The target is a RelE/ParE family toxin from a type II toxin-antitoxin system of Streptosporangiaceae, and the sequence used may cover only one domain. Its site combines a helical surface with the N-terminal loop and one strand residue.

Target sequence: MYSIVEPDPVAQEQIAALPDDALRYLAGVLDLIELEPWAGGPQSPSKPDGNMRVMPFGERGLVTYFALEPQREVYIVRVQWI

Starting binder, a 122-residue nanobody (VHH): QLQLVESGGGLVQAGGSLRLSCTASGFSIHMGWFRQGPGKEREFVASISASGSDTYYADSVKGRFTISRDNAKNTLYLQMNSLKSEDTAVYYCATTNSVRRGLRGPEDYDYWGKGTRVTVSS

Backbone model:
Amino acid sequence: MYSIVEPDPVAQEQIAALPDDALRYLAGVLDLIELEPWAGGPQSPSKPDGNMRVMPFGERGLVTYFALEPQREVYIVRVQWI
Amino acid sequence: QLQLVESGGGLVQAGGSLRLSCTASGFSIHMGWFRQGPGKEREFVASISASGSDTYYADSVKGRFTISRDNAKNTLYLQMNSLKSEDTAVYYCATTNSVRRGLRGPEDYDYWGKGTRVTVSS
């Protein structure tokens, strides 16, 4: 299981701006990220095994993060809700 | 602005039980309980993740208190069993949308209720 560390300040501001329904979906995807961060897709198609990953949440959300090995940590870079 | 309203406090004899509730006006990722006894600083009691799968307790209450939440009602609960005089305090509901887990400091929480008083008599 991975630990989510202090996220990027941009991600923090983006989370603070989310509506309730987005927060509910985000909470769910955070559980999945902690359990299986590598189940996220690669941020860059040219680097399919790269450690920068993305996961959708809800119909409008995308969370972008680094899976950090060997520390088994997750660093969230941004949280977008269209 | 998120509003939090605690209820369920009262006077109870040592060894007794109480159940606290906190109704929130919206959803939060993390919810928790803090308490402040007479002449003491506000201290962590328990916290719970959004799904309810991860719970954290202060050592002084572990095994006696159970935190839970009902996300459909935006309501947080604290079942307090085997109460001791040391549990006498004002109990506060607190929430935050941090992505980190295991947050124990009052500074880690963004929204606070007004508190509900629990008095445990011997």

All structures are computed, and every statement about binding comes from a prediction for the interface, not a measurement. Residues are numbered sequentially along each chain, not by an antibody scheme.

Initially, binder Phe27, Ile29 and Asn97 gather around target Leu23, while binder Asn71 and Asn74 hydrogen-bond to target Arg24. Binder Val99 occupies a hydrophobic patch formed by target Ile4, Pro7, Leu30 and Ile76. Binder Arg100 lies along the target's N-terminal loop, and binder Arg101 pairs with target Asp31 and Glu34.

In step 1, the predicted affinity conferred by Ser49Arg far exceeds that of the starting binder. Serine makes no persistent target contact, whereas arginine forms salt bridges with both Asp31 and Glu34 on the target helix. Binder Arg101 gives up its bridge to Asp31, but a second positive residue at this acidic pair apparently more than compensates. The variant becomes the parent sequence, on which further mutations are made.

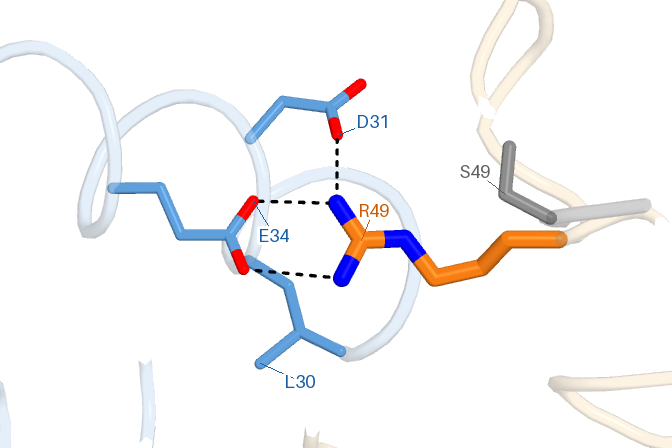
Ser49Arg is shown with target Leu30, Asp31 and Glu34, with the old side chain gray, the new one orange and target residues blue. These views use one predicted model apiece and draw its polar contacts as dashes; the text counts only contacts that most of the models share.

Step 2 combines Ile29Arg, Arg49Lys and Val99Tyr, and modelled affinity is much lower than for the parent sequence. No reliable bound structure emerges. Placing a charge where Ile29 meets target Leu23 and Leu30, shortening the basic residue at 49 and crowding the hydrophobic patch could each contribute.

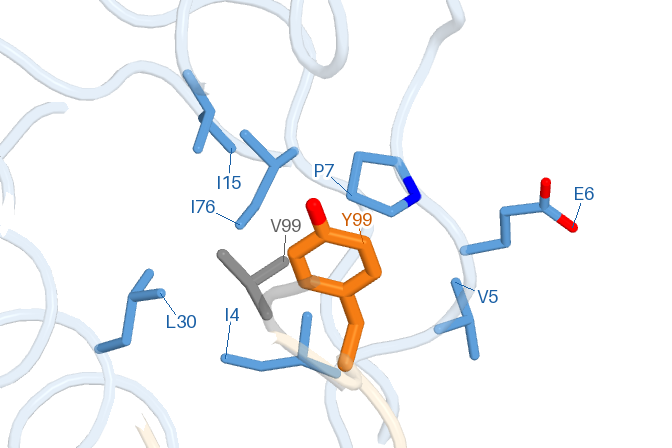
Val99Tyr is shown among target Ile4, Pro7, Ile15, Leu30 and Ile76.

In step 3, the binder with Ile29Met is predicted to underperform the parent sequence. Methionine keeps contact with target Leu30 but trades Leu23 for Leu26 and Ala27. Binder Arg101 gains contacts with the target's N-terminal loop, while binder Phe27 loses target Ala27 and binder Val99 loses target Ile4. The longer, flexible side chain may shift the binder at the expense of neighbouring packing.

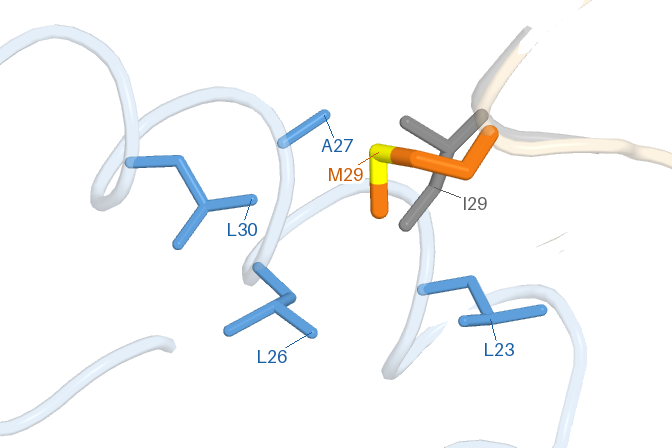
Ile29Met is shown beside target Leu23, Leu26, Ala27 and Leu30.

The computed affinity conferred by Phe27Tyr in step 4 trails that of the parent sequence. Both rings rest against target Asp20, Leu23, Arg24 and Ala27, and the backbone hydrogen bond to Asp20 persists. The contacts do not explain the cost of the added hydroxyl.

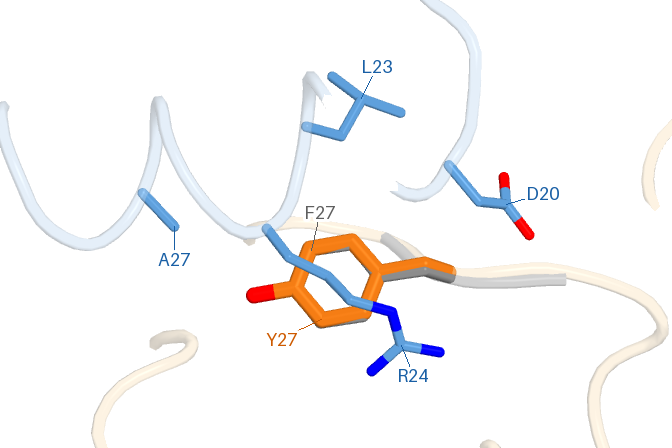
Phe27Tyr is shown with target Asp20, Leu23, Arg24 and Ala27.

For the Ile29Thr variant of step 5, predicted affinity is far below that of the parent sequence. Isoleucine sits against target Leu23 and Leu30, whereas threonine only grazes Leu23 and Ala27. The smaller, more polar side chain probably leaves these leucines poorly covered.

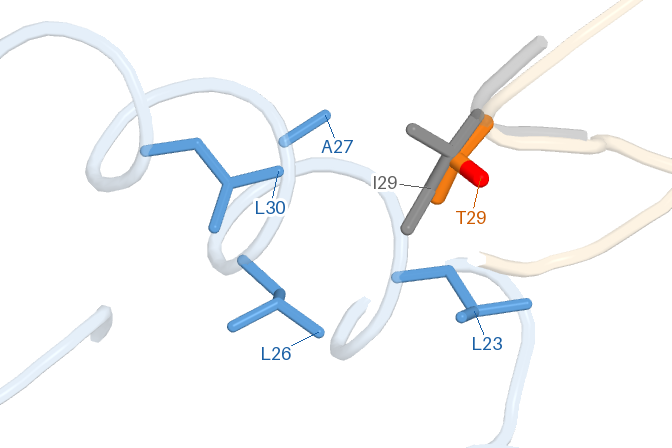
Ile29Thr is shown near target Leu23, Leu26, Ala27 and Leu30.

In step 6, the binder with Phe27Trp, Asn97Ser and Arg101Ile is expected to bind far more weakly than the parent sequence. Its placement on the target is uncertain. The mutations resize two residues that touch target Leu23 and remove a charge that pairs with target Glu34, but their effects cannot be separated.

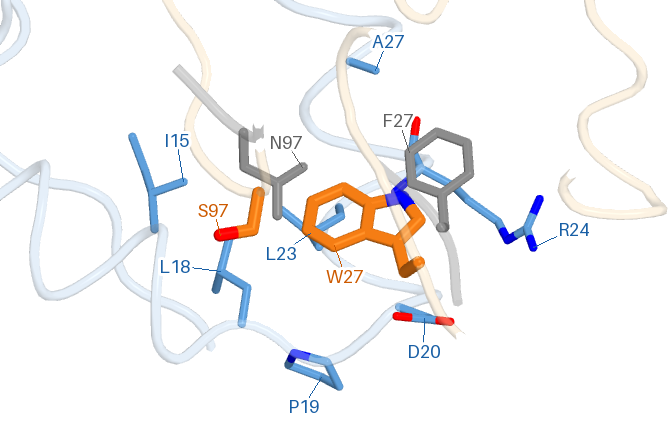
Phe27Trp and Asn97Ser are superimposed on the earlier design's pose, near target Asp20, Leu23, Arg24 and Ala27.

In step 7, the modelled affinity conferred by Ile29Phe, Ser51Gly and Val99Ile falls far short of that of the parent sequence. No dependable binding mode is found. Glycine lacks the hydroxyl with which Ser51 can hydrogen-bond to target Asp31, and the other mutations add bulk around target Leu30. Any of these changes might disturb the fit.

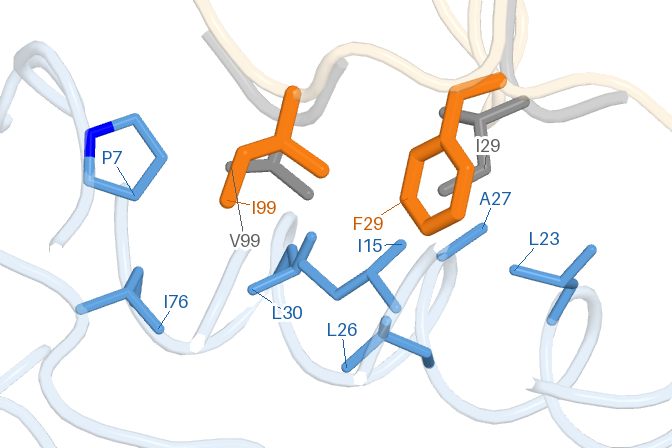
Val99Ile and Ile29Phe are shown with target Pro7, Ile15, Leu23, Leu30 and Ile76.

Step 8 introduces Ala50Arg, and computed affinity is much lower than for the parent sequence. Alanine only brushes target Ala27. Arginine lies against target Ala27 and Gly28 and forms a salt bridge with Asp31, but binder Ser51 loses its hydrogen bond to that aspartate. The new charge may compete for an acid that is already well paired.

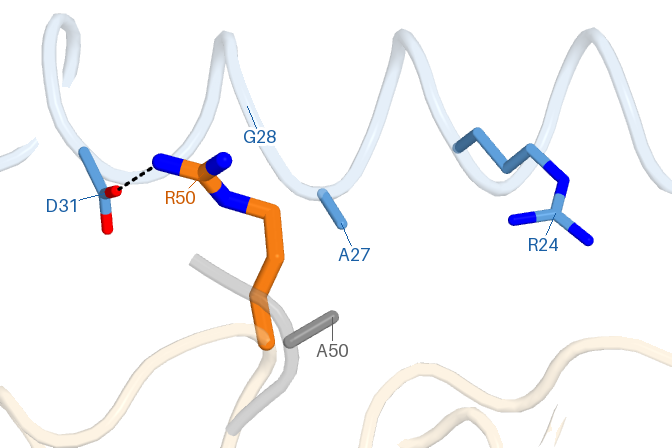
Ala50Arg is shown beside target Arg24, Ala27, Gly28 and Asp31.

In step 9, the binder with Val99Trp underperforms the parent sequence by a wide predicted margin. Tryptophan retains target Ile4, Pro7 and Leu30 but loses Ile76. Binder Arg101 parts from target Glu34, binder Asp54 moves close to that like charge, and binder Phe27 loses its packing against target Asp20. The indole seems too large to settle into the patch without displacing the binder.

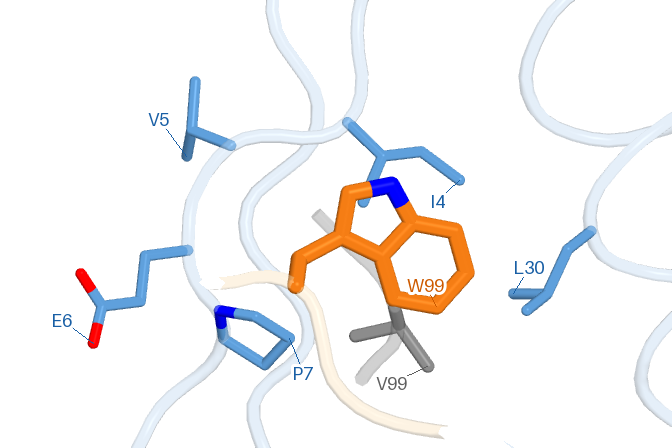
Val99Trp is shown with target Ile4, Val5, Glu6, Pro7 and Leu30, with the old binder superimposed on the new pose.

In step 10, the predicted affinity conferred by Thr55Ile, Val99Pro and Arg100Ser exceeds that of the parent sequence. Proline keeps all of valine's partners and adds target Ile15. Ser100 hydrogen-bonds to the backbone of target Val5, a residue that arginine only leaned against, while position 55 has no lasting target contact before or after.

Elsewhere, binder Ile29 gains target Leu26, and binder Arg101 gains contact with target Ser3 and a backbone-to-backbone hydrogen bond with target Ile4. A closer match to the target's N-terminal loop plausibly explains the gain, although no single mutation can be credited. All three are carried forward in the new parent sequence.

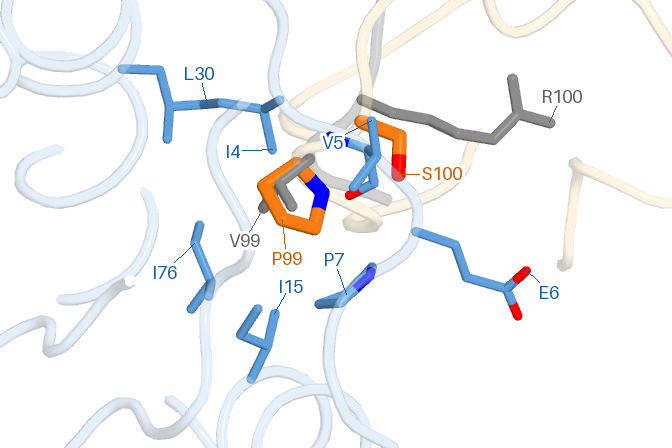
Val99Pro and Arg100Ser are shown with target Ile4, Val5, Pro7, Ile15, Leu30 and Ile76.

For the Pro99Ile variant of step 11, modelled affinity is far lower than for this parent sequence. Isoleucine touches the same target residues as proline, yet the hydrogen bonds from binder Ser100 to target Val5 and from binder Asn74 to target Arg24 disappear. Binder Phe27 also loses target Ala27. Proline's compact ring may therefore shape the binder loop as well as fill the patch.

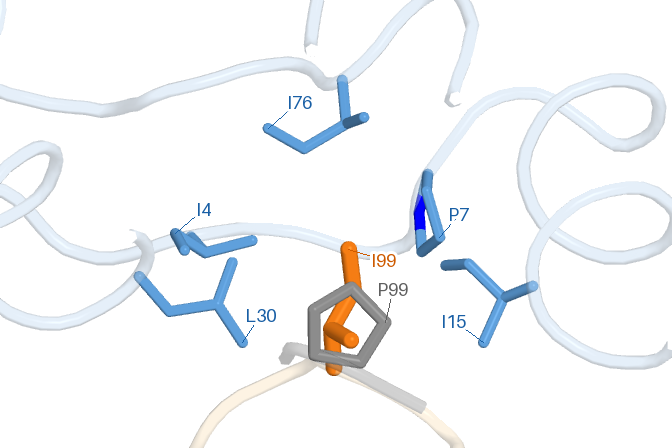
Pro99Ile is shown among target Ile4, Pro7, Ile15, Leu30 and Ile76.

In step 12, the binder with Phe27His is predicted to fall far behind the parent sequence. It cannot be placed reliably, so its contacts are unknown. Phenylalanine covers target Leu23, Arg24 and Ala27, and the smaller, polar imidazole is probably a poor substitute against their aliphatic surfaces.

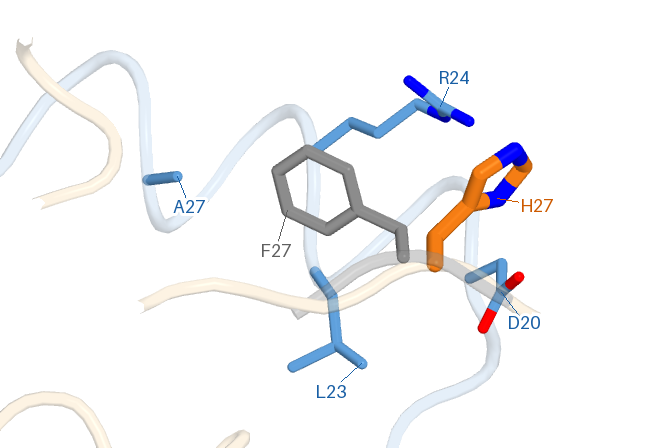
Phe27His is superimposed on the earlier design's pose, beside target Asp20, Leu23, Arg24 and Ala27.

The computed affinity conferred by Arg49Ser in step 13 trails that of the parent sequence by a large margin. Restoring serine removes the salt bridges to target Asp31 and Glu34 and the packing against Leu30, with no stable contact in their place. This mirrors step 1 and suggests that the arginine remains important alongside the altered loop.

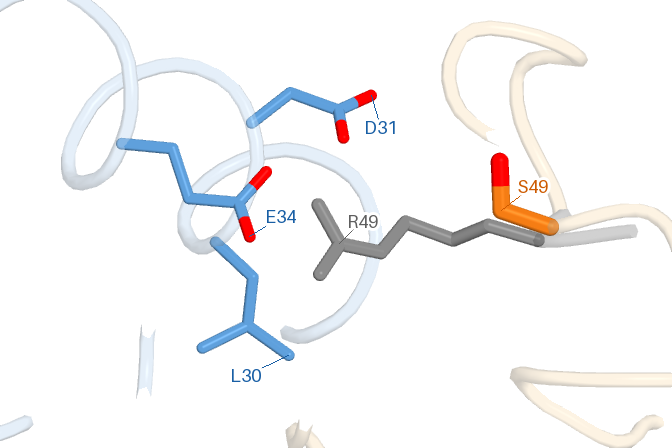
Arg49Ser is shown with target Leu30, Asp31 and Glu34.

Step 14 introduces Pro99Asn, and expected affinity is much lower than for the parent sequence. The complex has no well-defined predicted arrangement. Asparagine would bring a polar amide into the hydrophobic patch and release proline's backbone constraint, and either could account for the loss.

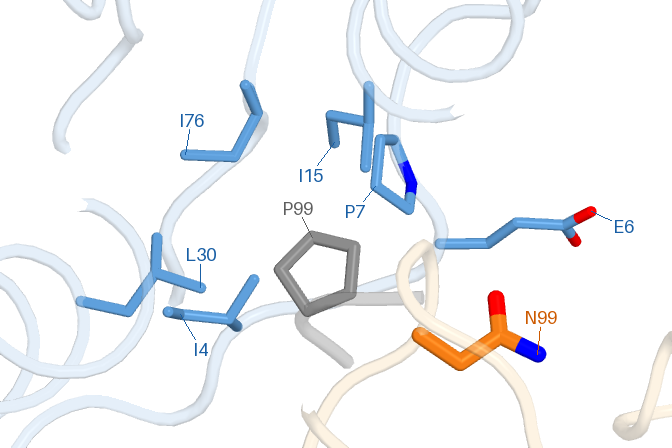
Pro99Asn is shown near target Ile4, Pro7, Ile15, Leu30 and Ile76.

In step 15, the binder with Arg49Lys is modelled to bind far less well than the parent sequence. Lysine keeps the bridge to target Glu34 but loses Asp31 and Leu30. Hydrogen bonds from binder Ser53, Ser100 and Arg101 to target Asp31, Val5 and Ile4, respectively, also break, and binder Asp54 approaches target Glu34. Charge alone appears insufficient, probably because spanning both acids takes arginine's broad guanidinium group.

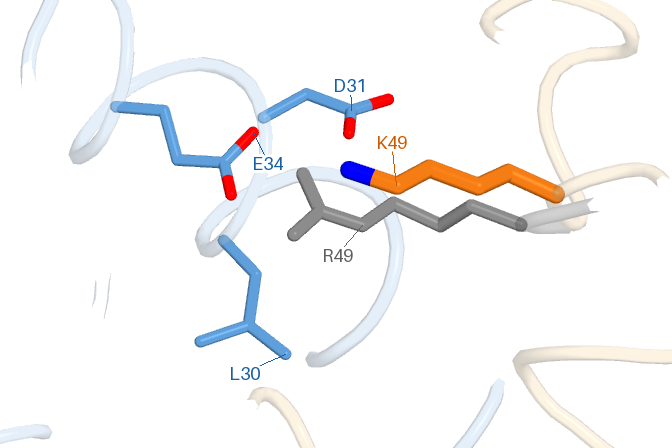
Arg49Lys is shown beside target Leu30, Asp31 and Glu34.

In step 16, the predicted affinity conferred by Phe27Gln, Pro99Phe and Arg101Tyr is far below that of the parent sequence. No trustworthy complex results. The variant gives up the aromatic ring on target Leu23, the compact residue in the hydrophobic patch and a charge facing target Glu34, and the share of each is unresolved.

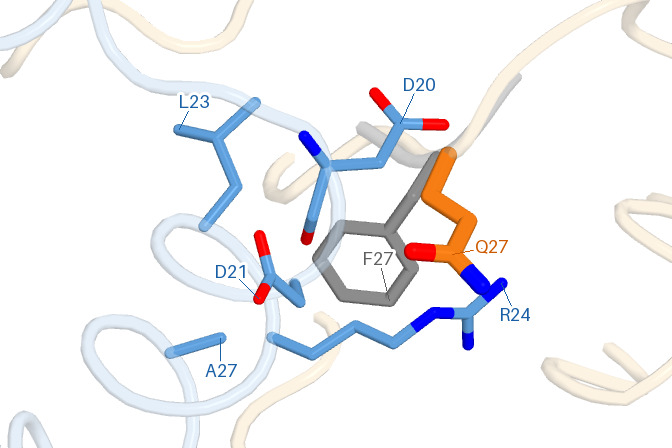
Phe27Gln is superimposed on the earlier design's pose, near target Asp20, Asp21, Leu23, Arg24 and Ala27.

The best design overall is that of step 10, carrying Ser49Arg, Thr55Ile, Val99Pro and Arg100Ser. Its interface is modelled with confidence, and its predicted binding is far stronger than that of the starting nanobody.

Final sequence: QLQLVESGGGLVQAGGSLRLSCTASGFSIHMGWFRQGPGKEREFVASIRASGSDIYYADSVKGRFTISRDNAKNTLYLQMNSLKSEDTAVYYCATTNSPSRGLRGPEDYDYWGKGTRVTVSS

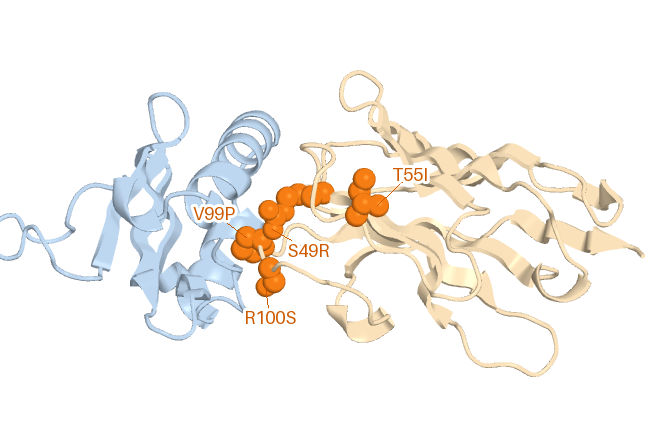
The whole final complex is shown with the target pale blue, the binder pale orange and the side chains that differ from the start as orange spheres.

Against this target, the predictions favor arginine at binder position 49, bridging target Asp31 and Glu34. In the final model, binder Ser51, Ser53 and Arg101 complete that polar network. They also favor a compact nonpolar residue at binder position 99 for the patch of target Ile4, Pro7, Ile15, Leu30 and Ile76. The best arrangement tested has proline there, with binder Ser100 and Arg101 hydrogen-bonding to the backbone of the target's N-terminal loop. For the helical surface around target Leu23 and Ala27, they favor phenylalanine at binder position 27 and isoleucine at 29.

The predictions disfavor more polar residues at binder positions 27 and 29, bulky or polar ones at 99, and an additional arginine at 50. Even mutations that preserve charge or hydrophobicity, such as Arg49Lys, Ile29Met and Pro99Ile, lower the computed affinity, so side-chain shape appears to matter alongside chemical class. A new contact is best judged together with the contacts it displaces.